# Side-chain replacements in a minibinder for a DUF218 protein

The target was a DUF218 domain-containing protein from Vibrionales.

Target sequence: MTKQSVTESSMPEQTKTMHPITKQPVKNSTTKLHRSVDTLWNFMSMGHKIVPSDCIFVLCSNDTRVAEYAAELYHQGVAPYIVFSGGVGRFTEESFERSEAETFAAIARDSGVPNSDIIIEKHATNTGENVRFTYDLLTERGLSPKRLTLVQKPFMEKRTYATFSKQWPDQMTEIQVTSQWQDWVDYFNEELPLDMVLGALIADFERIKSYPAKGFQIEMPIPDDVDYAYQALKKLGFE

Starting minibinder: MKKKILTEKEILRVQLEFIYIAIRMMRKYGKKLSEDQMDYYFLKFLDRYASQKDPVEYLKRQLKKVLK

Modelled complex:
Amino acid sequence: MTKQSVTESSMPEQTKTMHPITKQPVKNSTTKLHRSVDTLWNFMSMGHKIVPSDCIFVLCSNDTRVAEYAAELYHQGVAPYIVFSGGVGRFTEESFERSEAETFAAIARDSGVPNSDIIIEKHATNTGENVRFTYDLLTERGLSPKRLTLVQKPFMEKRTYATFSKQWPDQMTEIQVTSQWQDWVDYFNEELPLDMVLGALIADFERIKSYPAKGFQIEMPIPDDVDYAYQALKKLGFE
Amino acid sequence: MKKKILTEKEILRVQLEFIYIAIRMMRKYGKKLSEDQMDYYFLKFLDRYASQKDPVEYLKRQLKKVLK
Repeated sequence: MTKQSVTESSMPEQTKTMHPITKQPVKNSTTKLHRSVDTLWNFMSMGHKIVPSDCIFVLCSNDTRVAEYAAELYHQGVAPYIVFSGGVGRFTEESFERSEAETFAAIARDSGVPNSDIIIEKHATNTGENVRFTYDLLTERGLSPKRLTLVQKPFMEKRTYATFSKQWPDQMTEIQVTSQWQDWVDYFNEELPLDMVLGALIADFERIKSYPAKGFQIEMPIPDDVDYAYQALKKLGFE
Repeated sequence: MKKKILTEKEILRVQLEFIYIAIRMMRKYGKKLSEDQMDYYFLKFLDRYASQKDPVEYLKRQLKKVLK
């Protein structure tokens, strides 16, 4: 049976029922889904305006773009040295001669950061160890920064700030955080696929909610619209 | 032959991929799709996806025409 050609003059309403074009059970509006992801993603940013500091402190990971960004901050004069902190993770386990921190440091050197301005902490496997092991390393070297510029993946800014604010031993140290901020649409690529990035976003938000009670982080206020966006994503089966 | 019936999770994944492509196309051409257009083009994309008929290339052609 042929459909009338005029069906295109009246765009289909947004609906969660079977659509005659696709014959699929579409459950949600595309705009609502986009808004929910965007709201949650933007909440994870601290929005800090970066001022000169004593130390660029990079939390290393599988996203080597963070190393390039840290080198840019160094060349802009944000701090006189960079600390790369991070051991062998799941991604780097097969390359047991090189930690994440050593990998990031090599990228910074290739970007023109002098080796004498790079400090490597290569044993940490979580954010708490990033704090403790780096604090001990800097103390051993006679360094006592008064301001830290933390550098991390965009969706981890808020949790990184909350962890360092709780756990950095010198309470007088000022903490600012930055990332190569961009919306989630621009962030992922072939090496950081959509499912992995959005799953990590949800997991990091859940830690914002749960880790303060465990003493790992300071509490961060969660606006109602952000929590609503999170609940909407969970209701759709997004994890 | 027949279209593949997708699970709810597969449809969600396709919808997120659509949003990714659509937003990048809107930025490339400096124009926005309306809420109704977003859902309309998602449904066309989903149909091509379920039929395994080069849905990304199809979508880019369709969006280029409306956004040019």

All structures and binding outcomes here were predicted by computation, and none was measured.

## Along the target's N-terminal segment

The mutant p.Leu6Lys + p.Phe18Glu was expected to hurt binding relative to the starting design. In the binder's opening loop, Leu6 had rested against target Gln24 and formed a backbone hydrogen bond with it, whereas lysine made no lasting contact. On helix 1, Glu18 traded phenylalanine's packing against target Thr30 for a salt bridge to target Lys23, in a different pose. An exposed ion pair may have been poor compensation for the lost packing.

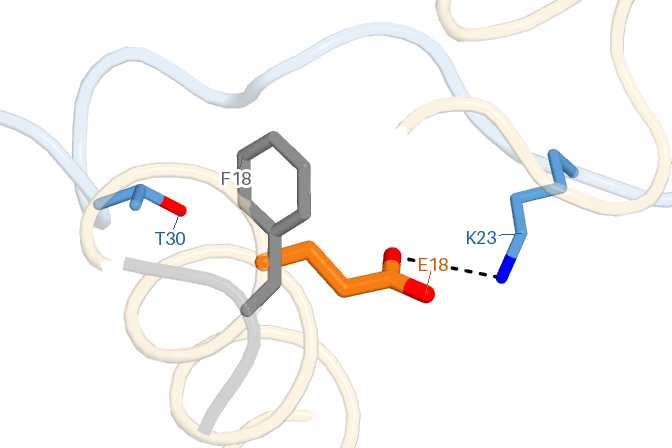
The p.Phe18Glu replacement beside target Lys23 and Thr30, with the old side chain gray, the new one orange and target residues blue. Only one of the repeated predictions is pictured each time, with dashes for its possible hydrogen bonds; the text goes by what most predictions agree on, which may be fewer bonds.

Computed binding fell sharply with p.Phe42Gly + p.Leu46Asp, and no reliable complex was predicted. On binder helix 2, Phe42 had covered target Val26, and Leu46 had lain against target Thr22 and Gln24. Glycine can loosen a helix and aspartate is costly to bury, so either could have undermined this face.

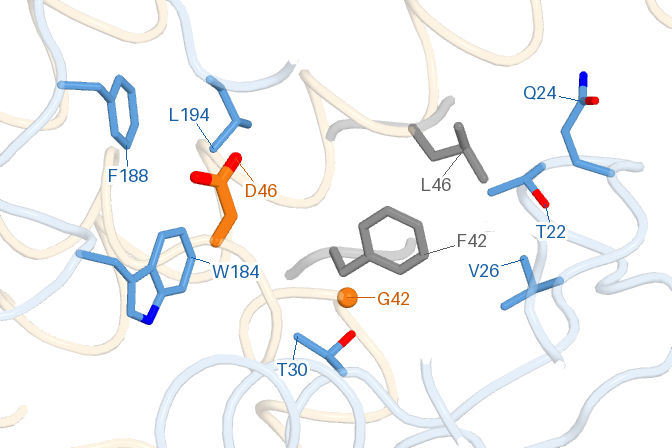
The p.Phe42Gly + p.Leu46Asp mutant laid onto the earlier pose, near target Thr22, Gln24 and Val26.

## Helix 1 and the target's acidic patch

The pair p.Ile23His + p.Arg24Gly was computed to be unfavorable. Binder His23 preserved isoleucine's packing against target His34 and Val185 and added a hydrogen bond to that histidine. Glycine, however, gave up the salt bridge from binder Arg24 to target Asp186, and binder Asp39 lost a hydrogen bond to target Thr30. These losses probably outweighed the gain.

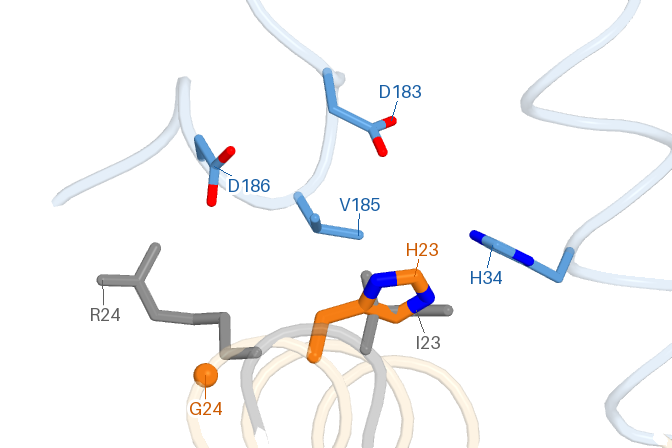
The p.Ile23His + p.Arg24Gly replacements with target His34, Val185 and Asp186.

For p.Leu16Tyr + p.Arg27Tyr, computed binding dropped steeply and the pose became uncertain. Binder Leu16 had sat among the target's hydrophobic Leu33, Leu198 and Phe238, while binder Arg27 had paired with target Asp183 and Asp186. The tyrosines added bulk at the first site and removed charge at the second, and their effects could not be separated.

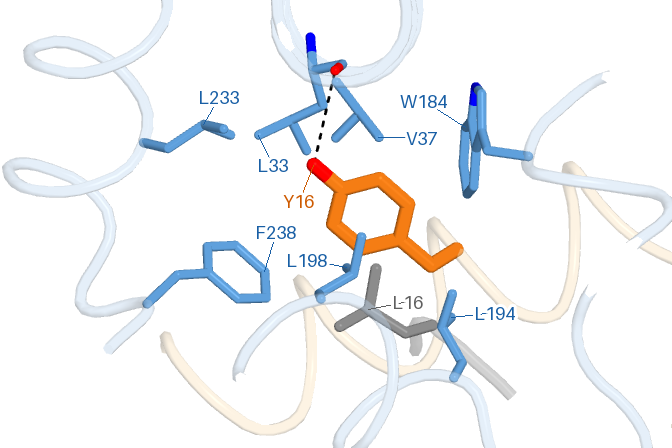
The p.Leu16Tyr replacement among target Leu33, Val37, Leu198 and Phe238.

The mutant p.Arg24Glu + p.Tyr40Lys was expected to hurt badly, and it yielded no dependable pose. Binder Tyr40, on helix 2, had made no persistent target contact. Suspicion therefore fell on binder position 24, where a negative side chain replaced the positive partner of target Asp186 and could have repelled it.

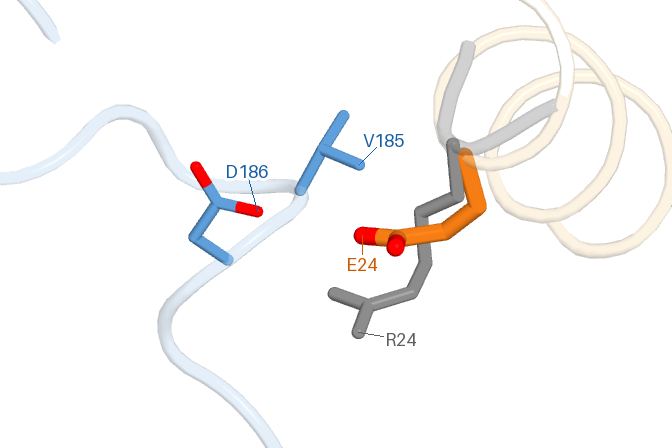
The p.Arg24Glu replacement laid onto the earlier pose, beside target Val185 and Asp186.

## Around target Thr30

The combination p.Glu35Met + p.Asp39Leu was computed to be strongly unfavorable, with no trustworthy placement on the target. On binder helix 2, Glu35 had leaned on target Thr31, and Asp39 had hydrogen-bonded to both the backbone and side chain of target Thr30. Leucine's side chain cannot form such bonds, a plausible source of the decline.

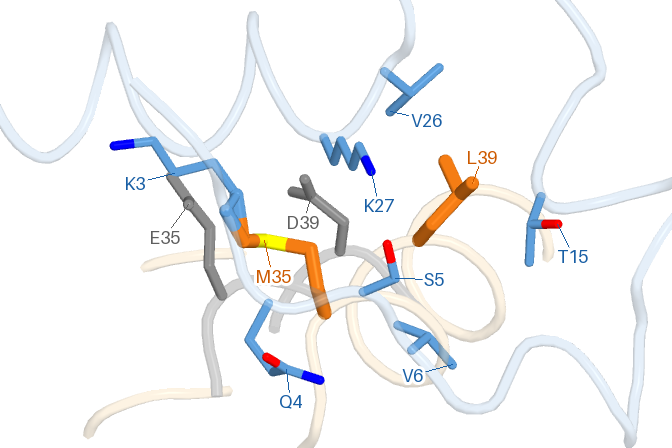
The p.Glu35Met + p.Asp39Leu replacements, drawn with target residues including Thr15, Val26 and Lys27.

Computed binding held about level with p.Glu17Tyr + p.Phe42Tyr. Binder Glu17 had only grazed target Leu194, and tyrosine merely brushed that residue and target Glu190. Binder Tyr42 left target Val26 for faint contacts with target His19 and Thr30. As the pose shifted, binder Leu46 met target Ile21, while binder Gln15 stopped packing against target Thr30. The exchanges apparently balanced, and the starting design remained the running best.

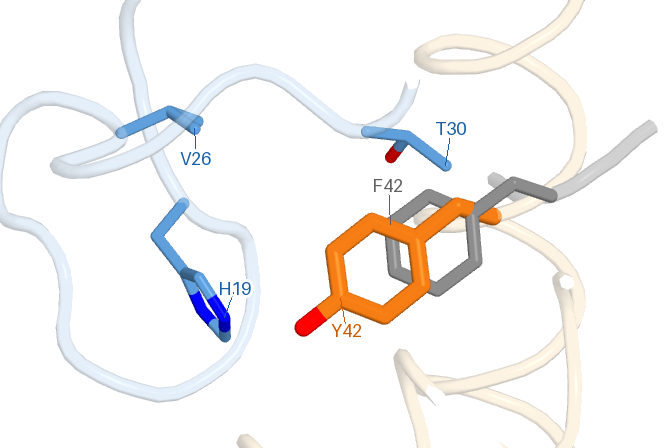
The p.Phe42Tyr replacement near target His19, Val26 and Thr30.

A large fall in computed binding followed p.Lys4Tyr + p.Lys9Gln + p.Arg13Gln + p.Gln15Ser, leaving the pose unresolved. Binder Lys4 had made a backbone hydrogen bond to target Gln24, and Lys9 had skimmed target Gly237. Binder Arg13 had formed a salt bridge with target Asp195, which neutral glutamine cannot do. Binder Gln15 had hydrogen-bonded to target Thr30 and the Asn28 backbone, probably beyond serine's reach.

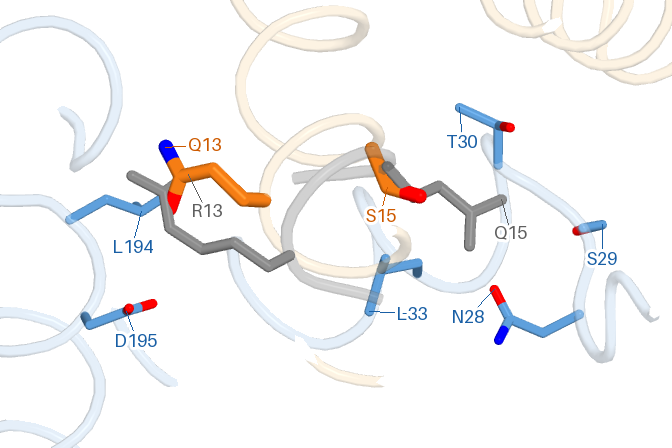
The p.Arg13Gln and p.Gln15Ser replacements laid onto the earlier pose, with target Asn28, Thr30, Leu33 and Asp195.

The mutant p.Gln15Thr + p.Leu16Ala + p.Asp39Glu + p.Leu43Met was expected to hurt severely, and its position on the target was uncertain. It altered binder Gln15 and Asp39, the hydrogen-bonding partners of target Thr30, and trimmed binder Leu16 at the hydrophobic pocket. It also replaced binder Leu43, which had touched target His19 and Thr22. No single replacement could be blamed.

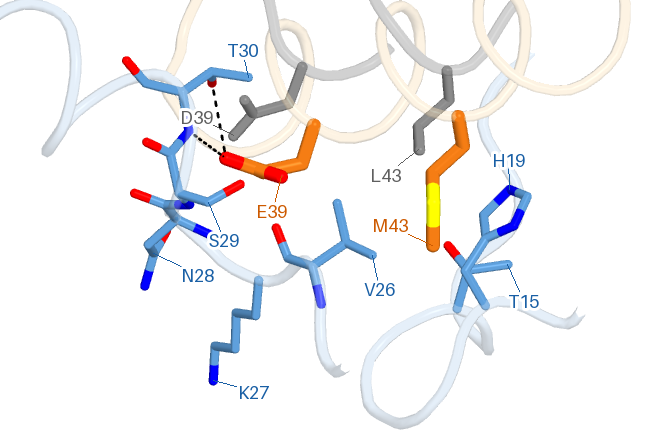
The p.Asp39Glu and p.Leu43Met replacements with target His19, Val26, Ser29 and Thr30.

With p.Ile23Leu + p.Arg27Thr + p.Glu35Asn + p.Asp39Glu, computed binding went far down and no credible pose emerged. The binder's contacts with target His34, Val185 and Thr31 all involved altered side chains, and Thr27 could not supply arginine's salt bridges. Binder Glu39 kept aspartate's charge, but its extra carbon may have misplaced the group that bonded to target Thr30.

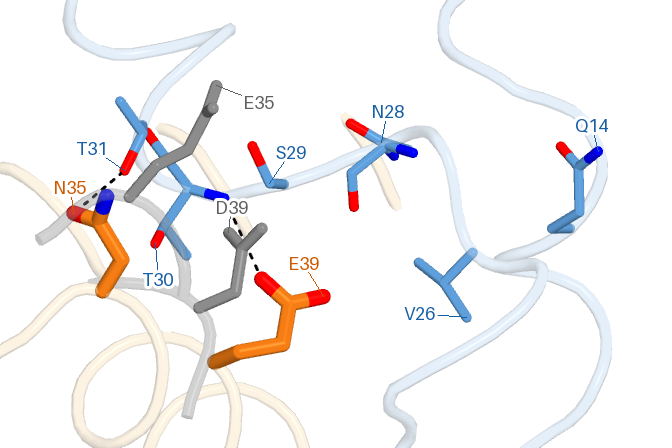
The p.Glu35Asn and p.Asp39Glu replacements near target Ser29, Thr30 and Thr31.

## The rim of the interface and target Phe188

The pair p.Asp36Glu + p.Tyr40Lys was computed to be favorable and became the running best. Neither position on binder helix 2 held a lasting target contact before or after. Elsewhere, binder Arg24 gained a hydrogen bond to the backbone of target Val185. Glutamate suits helices better than aspartate and can pair with a lysine one turn away, so the benefit may have been indirect. The result also strengthened the suspicion that p.Arg24Glu had caused the earlier decline alongside p.Tyr40Lys.

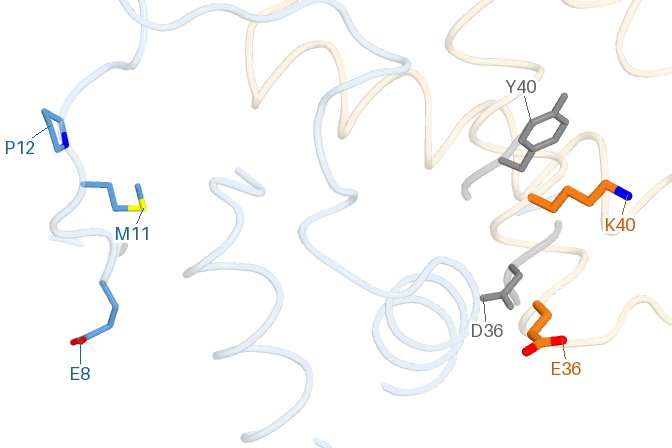
The p.Asp36Glu + p.Tyr40Lys replacements, drawn with target Glu8, Met11 and Pro12.

Added to that new running best, p.Ile5Gln + p.Asp47Glu was expected to hurt. Binder Gln5 brushed target Thr22, Lys23 and Gln24, where isoleucine had made no regular contact. Binder position 47 swapped a glancing contact with target Ile21 for one with target Met18. Binder Glu17 gained packing on target Leu194, and binder Gln15 lost its packing on target Thr30. These small changes did not clearly explain the outcome.

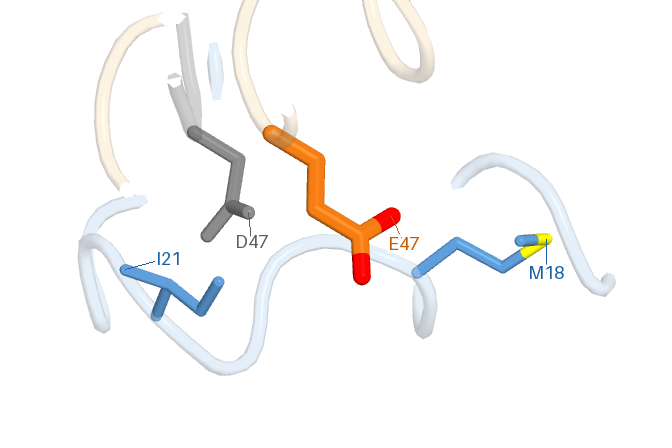
The p.Asp47Glu replacement near target Met18 and Ile21, with the old binder laid onto the new pose.

Computed binding went up with p.Glu17Leu + p.Phe18Tyr + p.Tyr20Ala + p.Glu35Pro, and this mutant took over as the running best. Binder Leu17 packed against target Leu194, which glutamate had scarcely reached, and binder Tyr18 stayed on target Thr30. Binder Ala20 still touched target Val185 and Phe188 despite its smaller size. Binder Pro35 kept the contact with target Thr31 but gave up a salt bridge to target Arg35.

The pose shifted, bringing binder Leu63 and Leu67 against target Phe188 and letting binder Arg24 hydrogen-bond to the backbone of target Asp186. Removing the ring at binder position 20 may have made room for this wider hydrophobic contact, although the credit belonged to the replacements as a group.

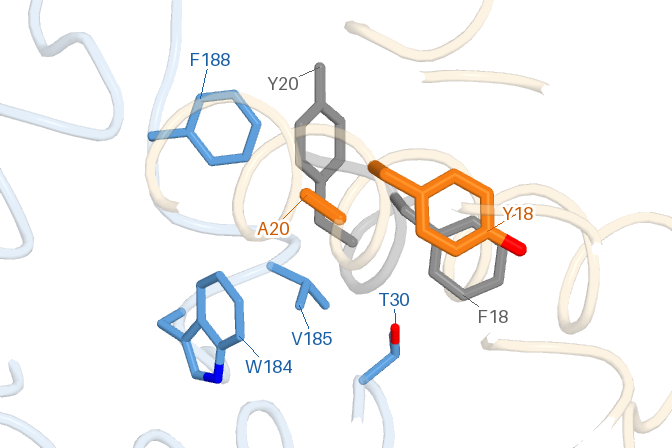
The p.Phe18Tyr and p.Tyr20Ala replacements with target Thr30, Trp184, Val185 and Phe188.

## The hydrophobic face of helix 1

Against this updated running best, p.Ile19Val + p.Arg27Lys + p.Leu43Val + p.Leu46Gln was computed to be highly unfavorable. The shorter binder Val19 lost target Leu33, Lys27 reached target Asp186 but not Asp183, and binder positions 43 and 46 both left target Ile21. The binder shifted, gaining contacts with target Leu236 and Phe238 but losing its Arg13 and Arg24 salt bridges and the packing of its Leu16 on target Leu198. Chemically modest replacements seemed to have added up to a poorer fit.

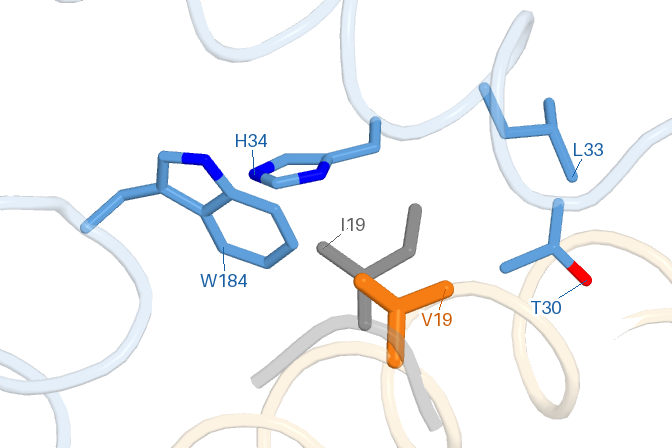
The p.Ile19Val replacement among target Thr30, Leu33, His34 and Trp184.

The mutant p.Leu16Val + p.Leu17Gln + p.Arg27Met + p.Lys64Arg was computed to be roughly neutral and was not kept. In a shifted pose, binder Val16 retained target Leu33 and Leu198 and exchanged Phe238 for Val37, Trp184 and Leu236. Binder Gln17 still packed on target Leu194, while Arg64 on helix 3 lost a faint contact with target Glu190. Binder positions 24 and 27 both lost their salt bridges. New contacts, including a salt bridge from binder Glu8 to target Lys235, may have compensated.

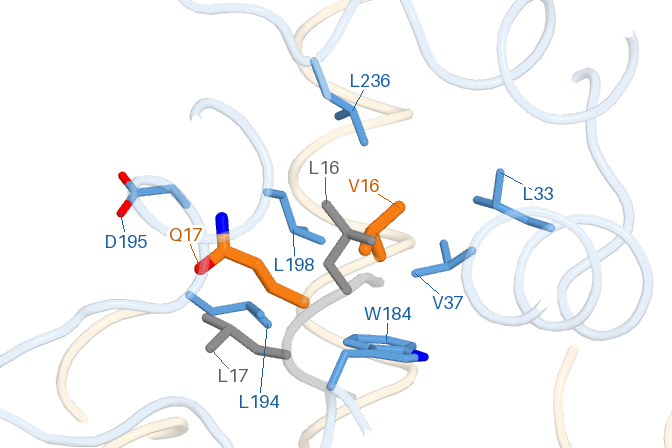
The p.Leu16Val and p.Leu17Gln replacements with target Leu33, Val37, Trp184, Leu194 and Leu198.

Computed binding went down with p.Glu8Gln + p.Leu16Tyr. Binder Glu8 had hardly touched the target, whereas glutamine hydrogen-bonded to the backbone of target Pro25 and lay against target Lys27. Binder Tyr16 kept leucine's partners and added target Val37 and Leu233 as the pose moved. The added contacts did not explain the decline, but a bulky ring with a polar hydroxyl may have suited this hydrophobic pocket poorly.

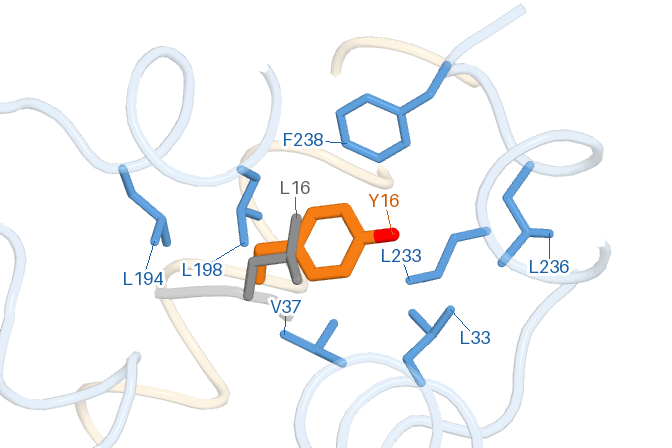
The p.Leu16Tyr replacement surrounded by target Leu33, Val37, Leu198, Leu233 and Phe238.

The set p.Ile11Glu + p.Ala20Leu + p.Pro35Asp + p.Leu43Glu was expected to hurt. Binder position 11 remained out of contact, and Glu43 lost leucine's light touch on target Ile21. Binder Asp35 hydrogen-bonded to target Thr31 and restored the salt bridge to target Arg35. However, binder Leu20 kept target Phe188 without Val185, binder Leu63 and Leu67 left that phenylalanine, and binder Arg24 lost its salt bridge. The shift was consistent with a larger residue at binder position 20 crowding its neighbors away.

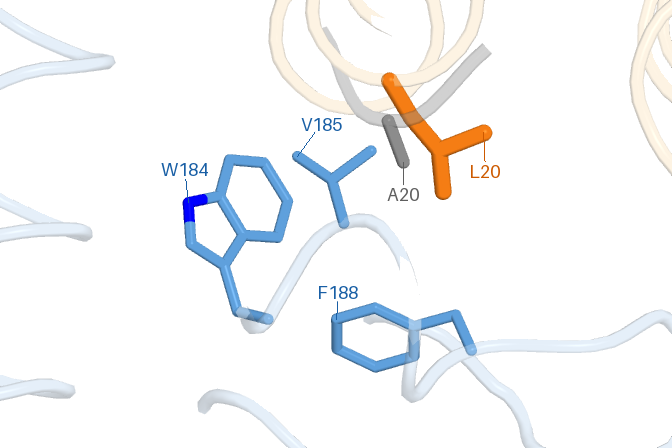
The p.Ala20Leu replacement beside target Trp184, Val185 and Phe188.

Computed binding changed little with p.Ile11Val + p.Lys44Gly, which was not carried forward. Binder Val11 packed against target Pro25 and Val26, where isoleucine had lacked a stable contact, and binder position 44 stayed clear of the target. In the shifted pose, binder Lys4 and Leu6 regained backbone hydrogen bonds to target Gln24, but binder Leu67 left target Phe188. Gains on one side apparently offset the loss on the other.

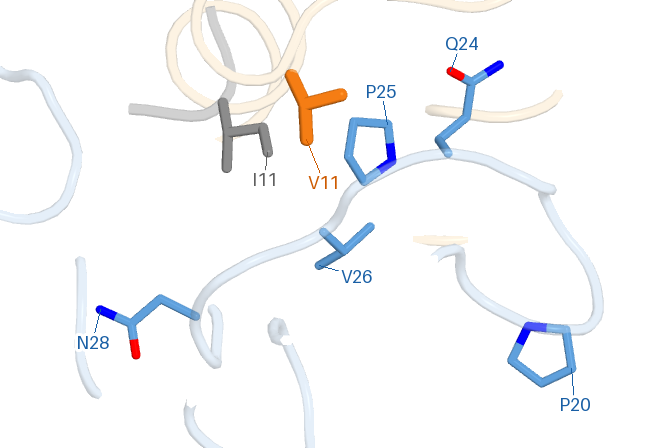
The p.Ile11Val replacement near target Gln24, Pro25 and Val26.

## What this target asks of a binder

The best design overall carried p.Glu17Leu + p.Phe18Tyr + p.Tyr20Ala + p.Glu35Pro + p.Asp36Glu + p.Tyr40Lys. Its interface was confidently modelled, and its computed binding exceeded that of the starting design.

Final minibinder: MKKKILTEKEILRVQLLYIAIAIRMMRKYGKKLSPEQMDKYFLKFLDRYASQKDPVEYLKRQLKKVLK

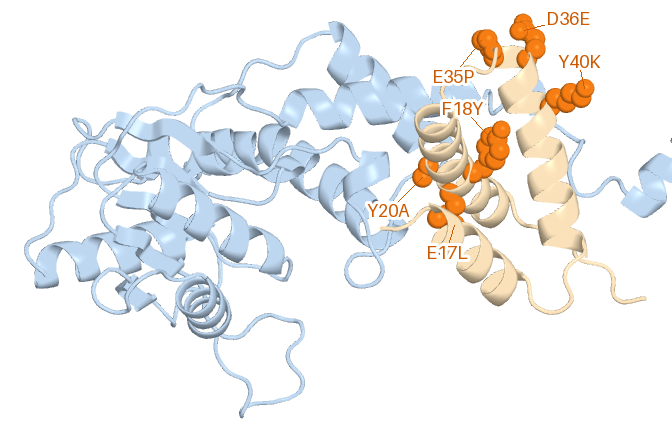
The whole final complex, with the target pale blue, the binder pale orange and side chains that differ from the start as orange spheres.

The predictions favored an aliphatic core of binder Leu12, Leu16, Ile19 and Ile23, facing target Leu33, His34, Trp184, Leu198 and Phe238. Binder position 16 accepted valine in one combination, whereas both tyrosine mutants fared worse. Beside this core, the preferred arrangement put binder Leu17 on target Leu194 and a small residue at position 20, with binder Leu63 and Leu67 covering target Phe188.

Around target Thr30, the predictions favored an aromatic residue at binder position 18 and hydrogen bonds from binder Gln15 and Asp39. Every mutant altering either of the latter lost its pose, though always with other replacements present. Binder Arg13, Arg24 and Arg27 complemented target Asp195, Asp186 and Asp183, although one mutant dispensed with Arg27 at little computed cost.

The predictions argued against bulk at binder positions 16 and 20, glycine or negative charge at 24, changes of length or polarity at 15 and 39, and stripping the hydrophobic side chains from the target-facing side of helix 2.